# Shaping a minibinder against a glyoxalase-like domain

A binder at this site must cover exposed nonpolar side chains while satisfying the charged groups and open strand edge beside them, which would otherwise bond to water. The target is a glyoxalase-like domain-containing protein from Hyphomicrobiales, and the binder has 63 residues. Every structure and binding outcome described here is predicted by computation, not measured.

Target sequence: MRLRQICLVAEDLQTSLETLAELLGSPVMYRDPEVAHFGLENGLIMTGGDFVEVVSPLADGRDTAAGRHLARCGDSFYMAIFQCANAAPLITHIKDNGGRGVFEIDAGGVRATHFHPKDFGGAIVSVDSMGSDDWQSPQAYWQWAHWPPENSAAPDTDTSVGALAGLRVSAGAPADMQNHSDLQNHSGLHNRWAHFLQRPKESDRLLFDGAEIAFHEGDTPRAAISDIYFHVGRDSVSAIHARAERLGLPMQNGGVSFGGVVWHFGDAPAAHKAST

Starting binder: MNLRFLLYAFFNDDDDDDDDKLNETFYIESSPDVSIRINLYNMTEEQFKKEKKQVKKIKKLLS

Co-folded model of the target and the binder:
């Protein structure tokens, strides 16, 4: 199972997409016209065969789930979307263990279920399969991005920034005690995500095909995704950081701060300093 | 058709321990090979009325 797409919510979609397209060195390649029916707009950027989405509410979309998340949290991480060979048995397992599937699709070999953010902690998690044999390829079918493009036999995935390498999940602060459970501390979140997704643990990490997710103590009222990691693509880390400097984006913990998260290039989530 | 837009419309996403909350499931079967399930969790009565309108809108769009 691989991390195939992330979604962020933003107040100003155009500014966020322009900034991310410059930072990531890749164009916005897809917009879904159907989301406007529900007061939303989006855009997707392809990196190494993986996808970065930004969604924003229109004036009449403020009472949507995305609109309420934006009002509560500001510009921030919203969804982590995983692809696997066959999502159905894993979806059943997650539901049998208390996961709430808030939205589910079963259509022509495409299977997807989005789980309530309180069940995983830190994000909406989606588990998807596309009914294709080559799901691990950067060119693998991904309906949500209209991928691959209809006139491209083998789209170029040798992009400025590479594929998704991982995430960090920040646990809620100890002062947020009214909903105190194992899911709110970093060890509880690590165990919960591992149990739901049936993925191997190593140290403070959860291991995927080509990616890792790390869990740490946080200082926010609730769990959230704090950091996004990318593999190296065509461009060096120093070249990407030079783009960030020209964009006026601050540096934090060796990454670029933007959209309520820290963006890292060429590092893994476990590359942060270990305390002795 | 890209059905991902449905994600952004349908759930109560938090920290509310209100005892008067409702759970409801809507099934949308546009053909034998296409099924959509929308599970509304922890809804107030007001939220449920709003979400019901959105379910009707989706059914119309898929017709």
């Amino acid at each position: 199972m691989r991390l195939r797409q992330i979604c962020l919510v933003a107040e100003d979609l155009q500014t966020s997409l322009e900034t991310l397209a410059e930072l990531l060195g890749s164009p916005v390649m897809y917009r879904d016209p159907e989301v406007a029916h529900f007061g939303l707009e989006n855009g997707l950027i392809m990196t190494g065969g993986d996808f970065v989405e930004v969604v924003s509410p229109l004036a009449d979309g403020r009472d949507t789930a995305a609109g309420r998340h934006l009002a509560r949290c500001g510009d921030s991480f919203y969804m982590a979307i995983f692809q696997c060979a066959n999502a159905a048995p894993l979806i059943t397992h997650i539901k049998d263990n208390g996961g709430r599937g808030v939205f589910e699709i079963d259509a022509g070999g495409v299977r997807a279920t989005h789980f309530h953010p309180k069940d995983f902690g830190g994000a909406i998690v989606s588990v998807d399969s596309m009914g294709s044999d080559d799901w691990q390829s950067p060119q693998a079918y991904w309906q949500w991005a209209h991928w691959p493009p209809e006139n491209s036999a083998a789209p170029d995935t040798d992009t400025s920034v590479g594929a998704l390498a991982g995430l960090r999940v920040s646990a809620g602060a100890p002062a947020d005690m009214q909903n105190h459970s194992d899911l709110q501390n970093h060890s509880g979140l690590h165990n919960r995500w591992a149990h739901f997704l049936q993925r191997p643990k190593e140290s403070d990490r959860l291991l995927f095909d080509g990616a890792e997710i790390a869990f740490h103590e946080g200082d926010t009222p609730r769990a959230a995704i704090s950091d996004i990691y990318f593999h190296v693509g065509r461009d060096s880390v120093s070249a990407i950081h030079a783009r960030a400097e020209r964009l006026g984006l601050p540096m934090q913990n060796g990454g670029v701060s933007f959209g309520g998260v820290v963006w890292h290039f060429g590092d893994a989530p476990a590359a942060h300093k270990a305390s002795t | 058709m890209n059905l991902r837009f449905l994600l952004y419309a349908f759930f109560n996403d938090d920290d509310d321990d209100d005892d008067d909350k409702l759970n409801e499931t809507f099934y949308i079967e546009s053909s034998p090979d296409v099924s959509i399930r929308i599970n509304l969790y922890n809804m107030t009565e007001e939220q449920f009325k709003k979400e019901k309108k959105q379910v009707k809108k989706i059914k119309k769009l898929l017709s």

Each mutant is compared with the working design, the best found up to that point.

## 1. L7Y+I58V+L61F

The predicted interaction between the target and the L7Y+I58V+L61F mutant is essentially unaffected, so the working design stands. In the binder's first helix, Tyr7 adds a hydrogen bond to target Gln5 and packing against Ile81 and Trp144. Binder Arg4, however, loses its salt bridge to target Glu53, perhaps cancelling the gain. In the second helix, Val58 still meets target Phe38, while Phe61 exchanges that ring for Glu34.

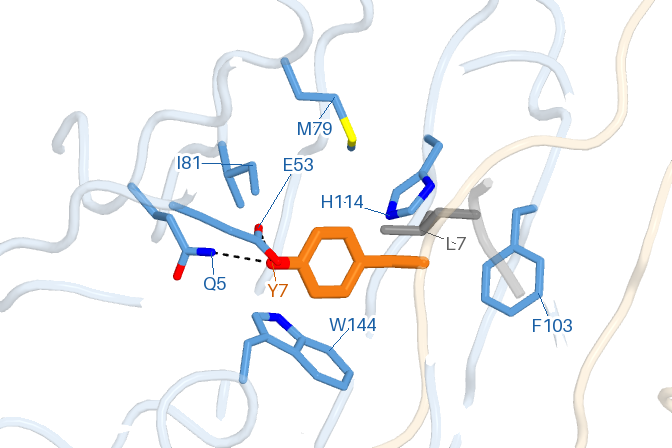
L7Y, with the old side chain gray, the new one orange, and target residues including Gln5, Ile81 and Trp144 blue. Only one of the repeated predictions is pictured each time, with dashes for its possible hydrogen bonds; the description keeps to bonds found in a majority of the models.

## 2. D13N+D17E+N39D+Y41R

D13N+D17E+N39D+Y41R is a predicted regression and is discarded. The mutant cannot be placed reliably, so only the old contacts offer clues. Neutralizing binder Asp13 removes the charge paired with target Arg72. On the binder's strand, Asp39 may repel target Glu104, which Asn39 hydrogen-bonds, and Arg41 replaces a ring lying against target Arg100 and Val102.

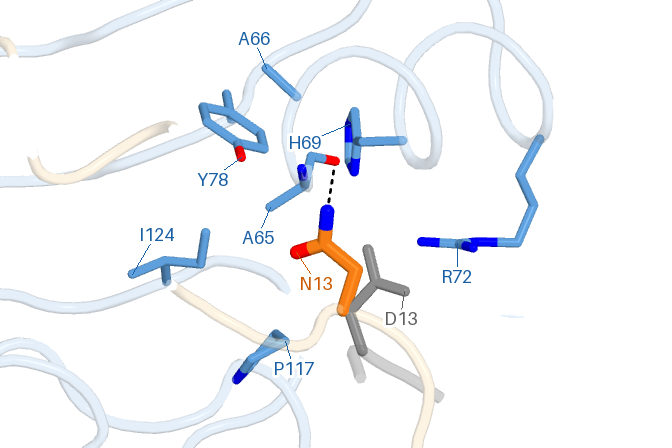
D13N with target Arg72, Pro117 and Ile124.

## 3. Y8M+D13E

With Y8M+D13E, predicted affinity rises, and this becomes the working design. Binder Met8 gives up tyrosine's hydrogen bond to target Glu53 but retains packing against Val55 and Tyr78 and adds a backbone bond to Ala66. In the following loop, the longer Glu13 keeps the salt bridge to target Arg72 and gains a backbone hydrogen bond with Lys118. Greater flexibility at either position may ease the fit.

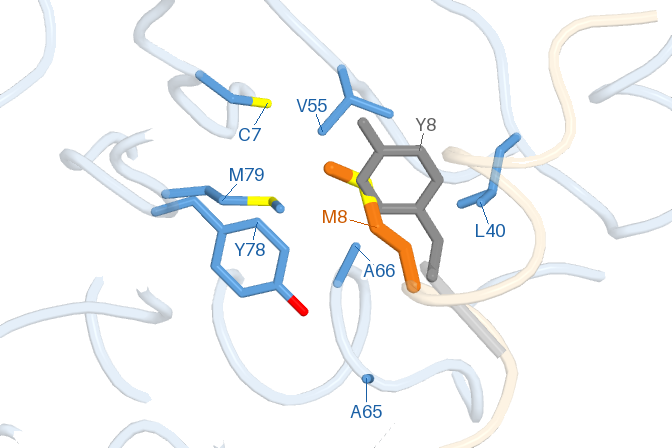
Y8M with target Val55, Ala65, Ala66 and Tyr78.

## 4. F5Y+F11L

F5Y+F11L is predicted to make the design bind worse and is set aside. Binder Tyr5 adds hydrogen bonds to target Asn42 and Glu53, while loop residue Leu11 trades target Ala65 for His116. Binder Glu13 also stops resting against target Arg72. These mixed changes do not clearly explain the decline.

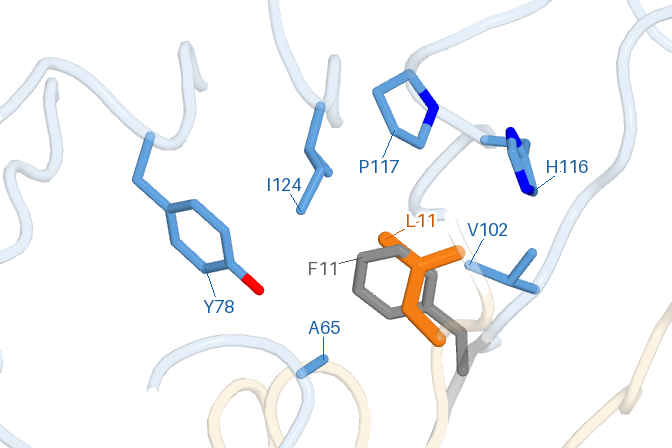
F11L with target Ala65, Val102, His116 and Pro117.

## 5. N12G+I38V

The modelled interaction is about the same with N12G+I38V, and neither mutation is kept. Binder Gly12 preserves the hydrogen bond to target His116, which needs only backbone, and the smaller Val38 still reaches target Phe103. Elsewhere, some contacts form and others lapse.

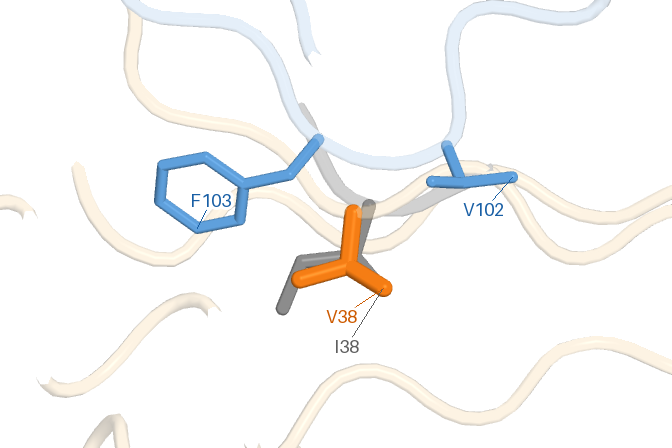
I38V with target Val102 and Phe103.

## 6. D33E+S35Y

D33E+S35Y marks a computed step back from the working design and is dropped. Binder Glu33 only grazes the target, lacking aspartate's backbone bond to Gly108. Tyr35 maintains backbone pairing with target Asp106, but its ring finds no packing partner. A loosened end of the strand pairing may be responsible.

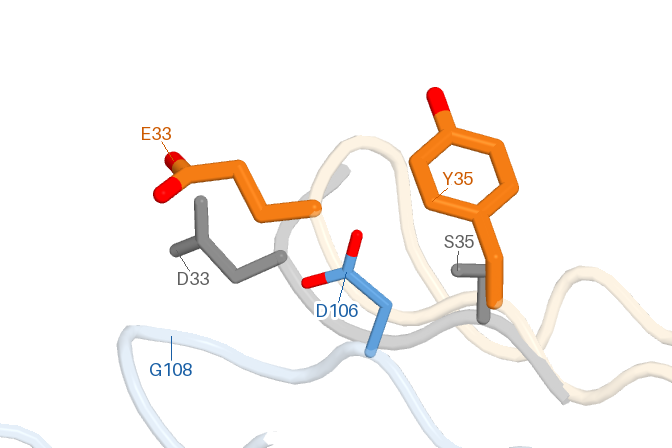
D33E+S35Y with target Asp106 and Gly108.

## 7. L3Y+F11L+V34T+M43I

Through L3Y+F11L+V34T+M43I, expected affinity rises, and all four are carried forward. Binder Tyr3 still contacts target Ile105, Thr34 still meets Ala107, and Ile43 has no persistent partner. Leu11 here preserves phenylalanine's contacts, including target Ala65. Binder Tyr41 gains a hydrogen bond to the backbone of target Gly101, but no single mutation can be credited.

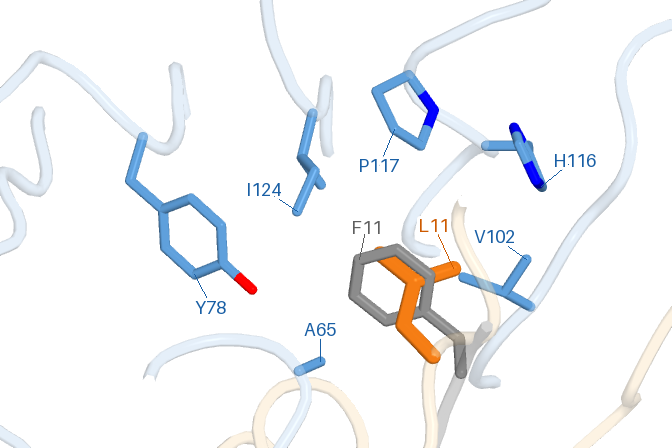
F11L with target Ala65, Val102, Pro117 and Ile124.

## 8. D33K+I36R

D33K+I36R makes predicted binding far worse and is rejected. No reliable bound arrangement emerges. In the working design, Asp33 is peripheral, whereas Ile36 lies against target Phe103 and Ile105. Forcing a charge onto that nonpolar patch is the likelier cause, although the mutations are not separated.

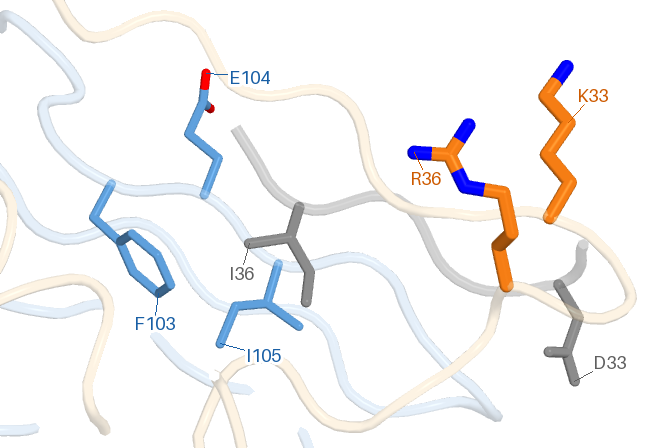
D33K+I36R laid onto the earlier design's pose, with target Phe103, Glu104 and Ile105.

## 9. F5Y+N39T

The predicted interaction benefits from F5Y+N39T, and both are adopted. Binder Tyr5 retains the ring's packing and adds hydrogen bonds to target Asn42 and Glu53, plausibly repaying the cost of burying a hydroxyl. Thr39 loses bonds to target Gly101 and Glu104 but preserves backbone pairing with Val102. Tyr5 and Leu11, unfavorable together in mutant 4, now coexist in the binder, suggesting that context matters.

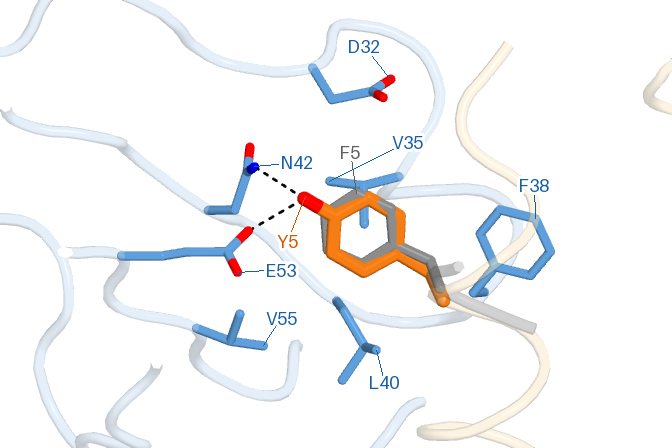
F5Y with target Val35, Phe38, Asn42 and Glu53.

## 10. E13I+I58M

E13I+I58M is a large predicted regression and is not retained. Binder Ile13 cannot form the salt bridge that Glu13 now makes with target Arg68, and it settles against Pro117 and Ile124. Neighboring Leu11 loses target Ala65 and Pro117, suggesting that the new nonpolar side chain displaces it. Binder Met58 keeps the contact with target Phe38.

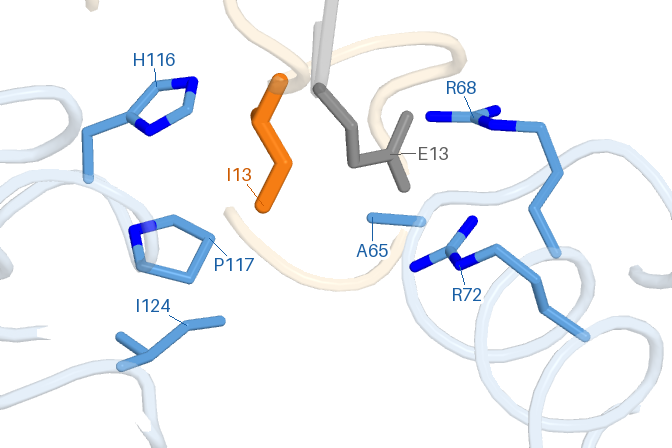
E13I with target Arg68, Arg72, Pro117 and Ile124.

## 11. L6I+L11Y

With L6I+L11Y, computed affinity falls, leaving the working design in place. Binder Ile6 touches target Phe103 as well as Phe38, and Tyr11 keeps leucine's partners. The contacts do not explain the loss, though β-branching in a helix or a hydroxyl in nonpolar surroundings could carry a cost.

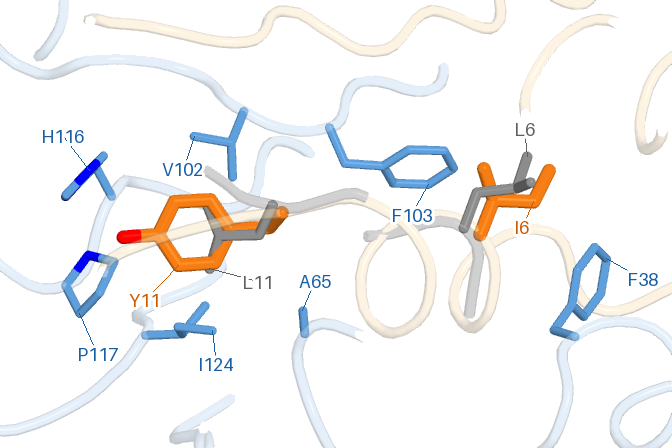
L6I+L11Y with target Phe38, Phe103, Pro117 and Ile124.

## 12. L7V+D19E

L7V+D19E is expected to make the design bind better, and both are kept. Binder Val7 holds leucine's partners and adds target Ile124, while position 19 makes no lasting contact with either side chain. Binder Ile38 gains target Val102, and binder Leu62 gains Glu34 and His37, so the smaller valine may let the whole binder settle differently.

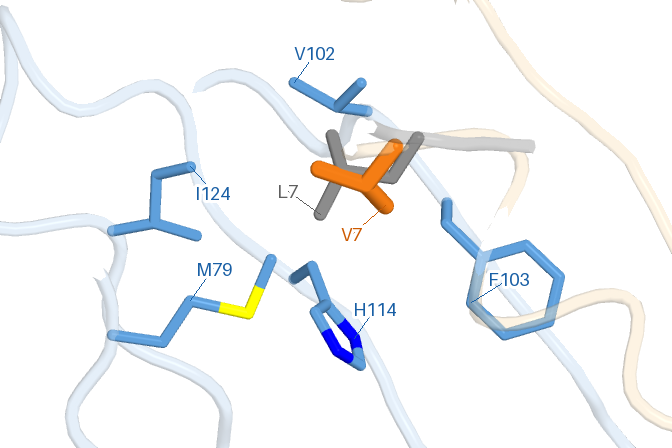
L7V with target Met79, Phe103, His114 and Ile124.

## 13. R37K+I38L+E51K

The modelled interaction benefits from R37K+I38L+E51K, which becomes the working design. On the binder's strand, Lys37 preserves the salt bridge to target Glu104 and Leu38 the packing against Val102. Binder Lys51 sits near target Arg68, a nominally repulsive pairing. Although binder Tyr5 gains packing against target Glu53, the contacts leave the improvement largely unexplained.

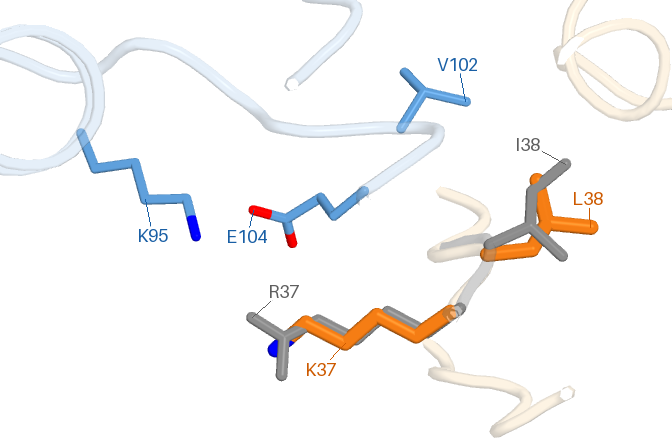
R37K+I38L with target Lys95, Val102 and Glu104.

## 14. S35T+Q54K+I58Y

S35T+Q54K+I58Y is a predicted setback and is discarded. Binder Thr35 keeps the backbone pairing with target Asp106, and Lys54 finds no stable partner. Tyr58 adds a hydrogen bond to the backbone of target His37, but binder Leu62 loses that residue, possibly crowded out by the larger ring.

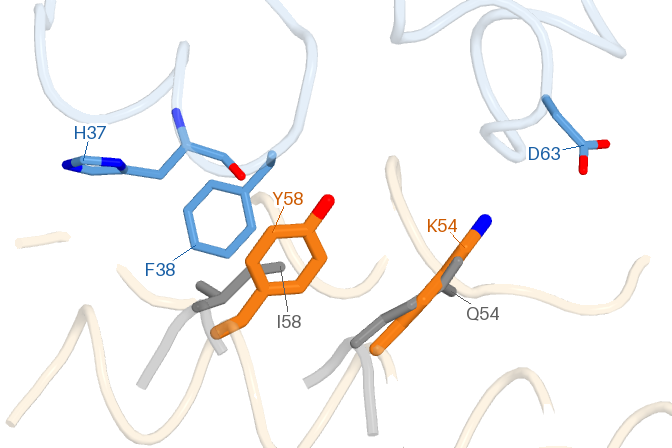
Q54K+I58Y with target His37, Phe38 and Asp63.

## 15. L6I+V7A+S35T+I58Y

With L6I+V7A+S35T+I58Y, predicted affinity falls sharply, and the mutant is rejected. Binder Ala7 no longer reaches target Val102 or Ile124, while the other mutated positions keep their partners. An underfilled pocket is a plausible cause, but the other three mutations have each appeared in unfavorable mutants and may contribute.

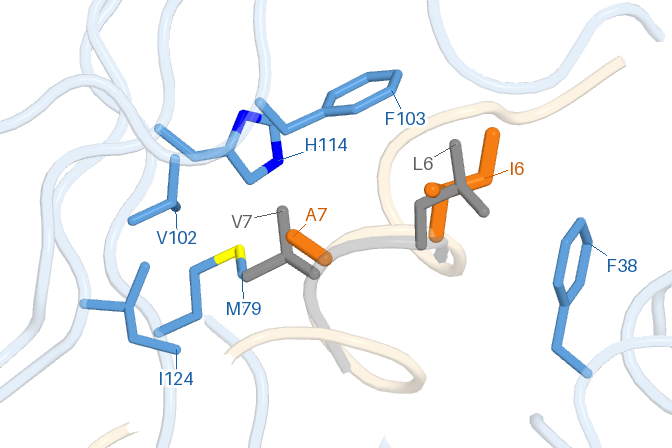
L6I+V7A with target Phe38, Val102, Phe103 and Ile124.

## What the target asks of a binder

The best design is mutant 13, predicted to bind far better than the start, with a confidently modelled interface. It carries L3Y+F5Y+L7V+Y8M+F11L+D13E+D19E+V34T+R37K+I38L+N39T+M43I+E51K.

Final binder: MNYRYLVMAFLNEDDDDDEDKLNETFYIESSPDTSIKLTLYNITEEQFKKKKKQVKKIKKLLS

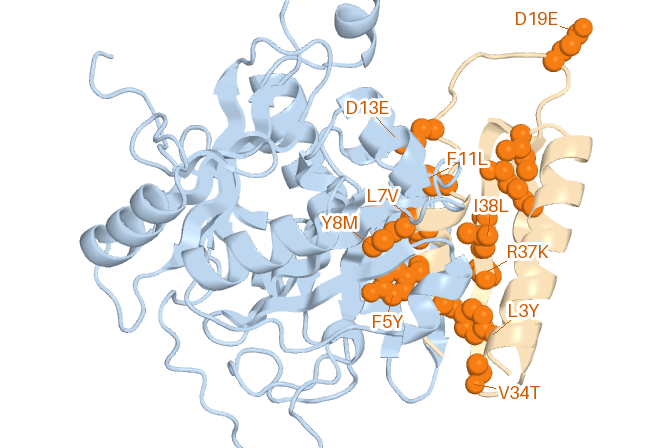
The final complex, with the target pale blue, the binder pale orange, and side chains that differ from the start as orange spheres.

Because mutations arrive in groups, preferences at single positions remain inferences. In the binder's first helix, the predictions favor Arg4 and Tyr5 to satisfy target Glu53, a compact valine at 7 against target Val102, Phe103 and Ile124, and a flexible methionine at 8 against target Val55 and Tyr78. In the following loop, they favor leucine at 11 and an acidic residue at 13, within reach of target Arg68 or Arg72.

The favored strand pairs its backbone with target Val102, Glu104 and Asp106, presenting a nonpolar side chain at binder position 36 and a positive one at 37. Aliphatic residues at binder positions 58, 61 and 62 cover target His37 and Phe38. The predictions disfavor designs that put a charge at binder position 36, remove the acid at 13, shrink 7 to alanine, or place tyrosine at 11, 35 or 58.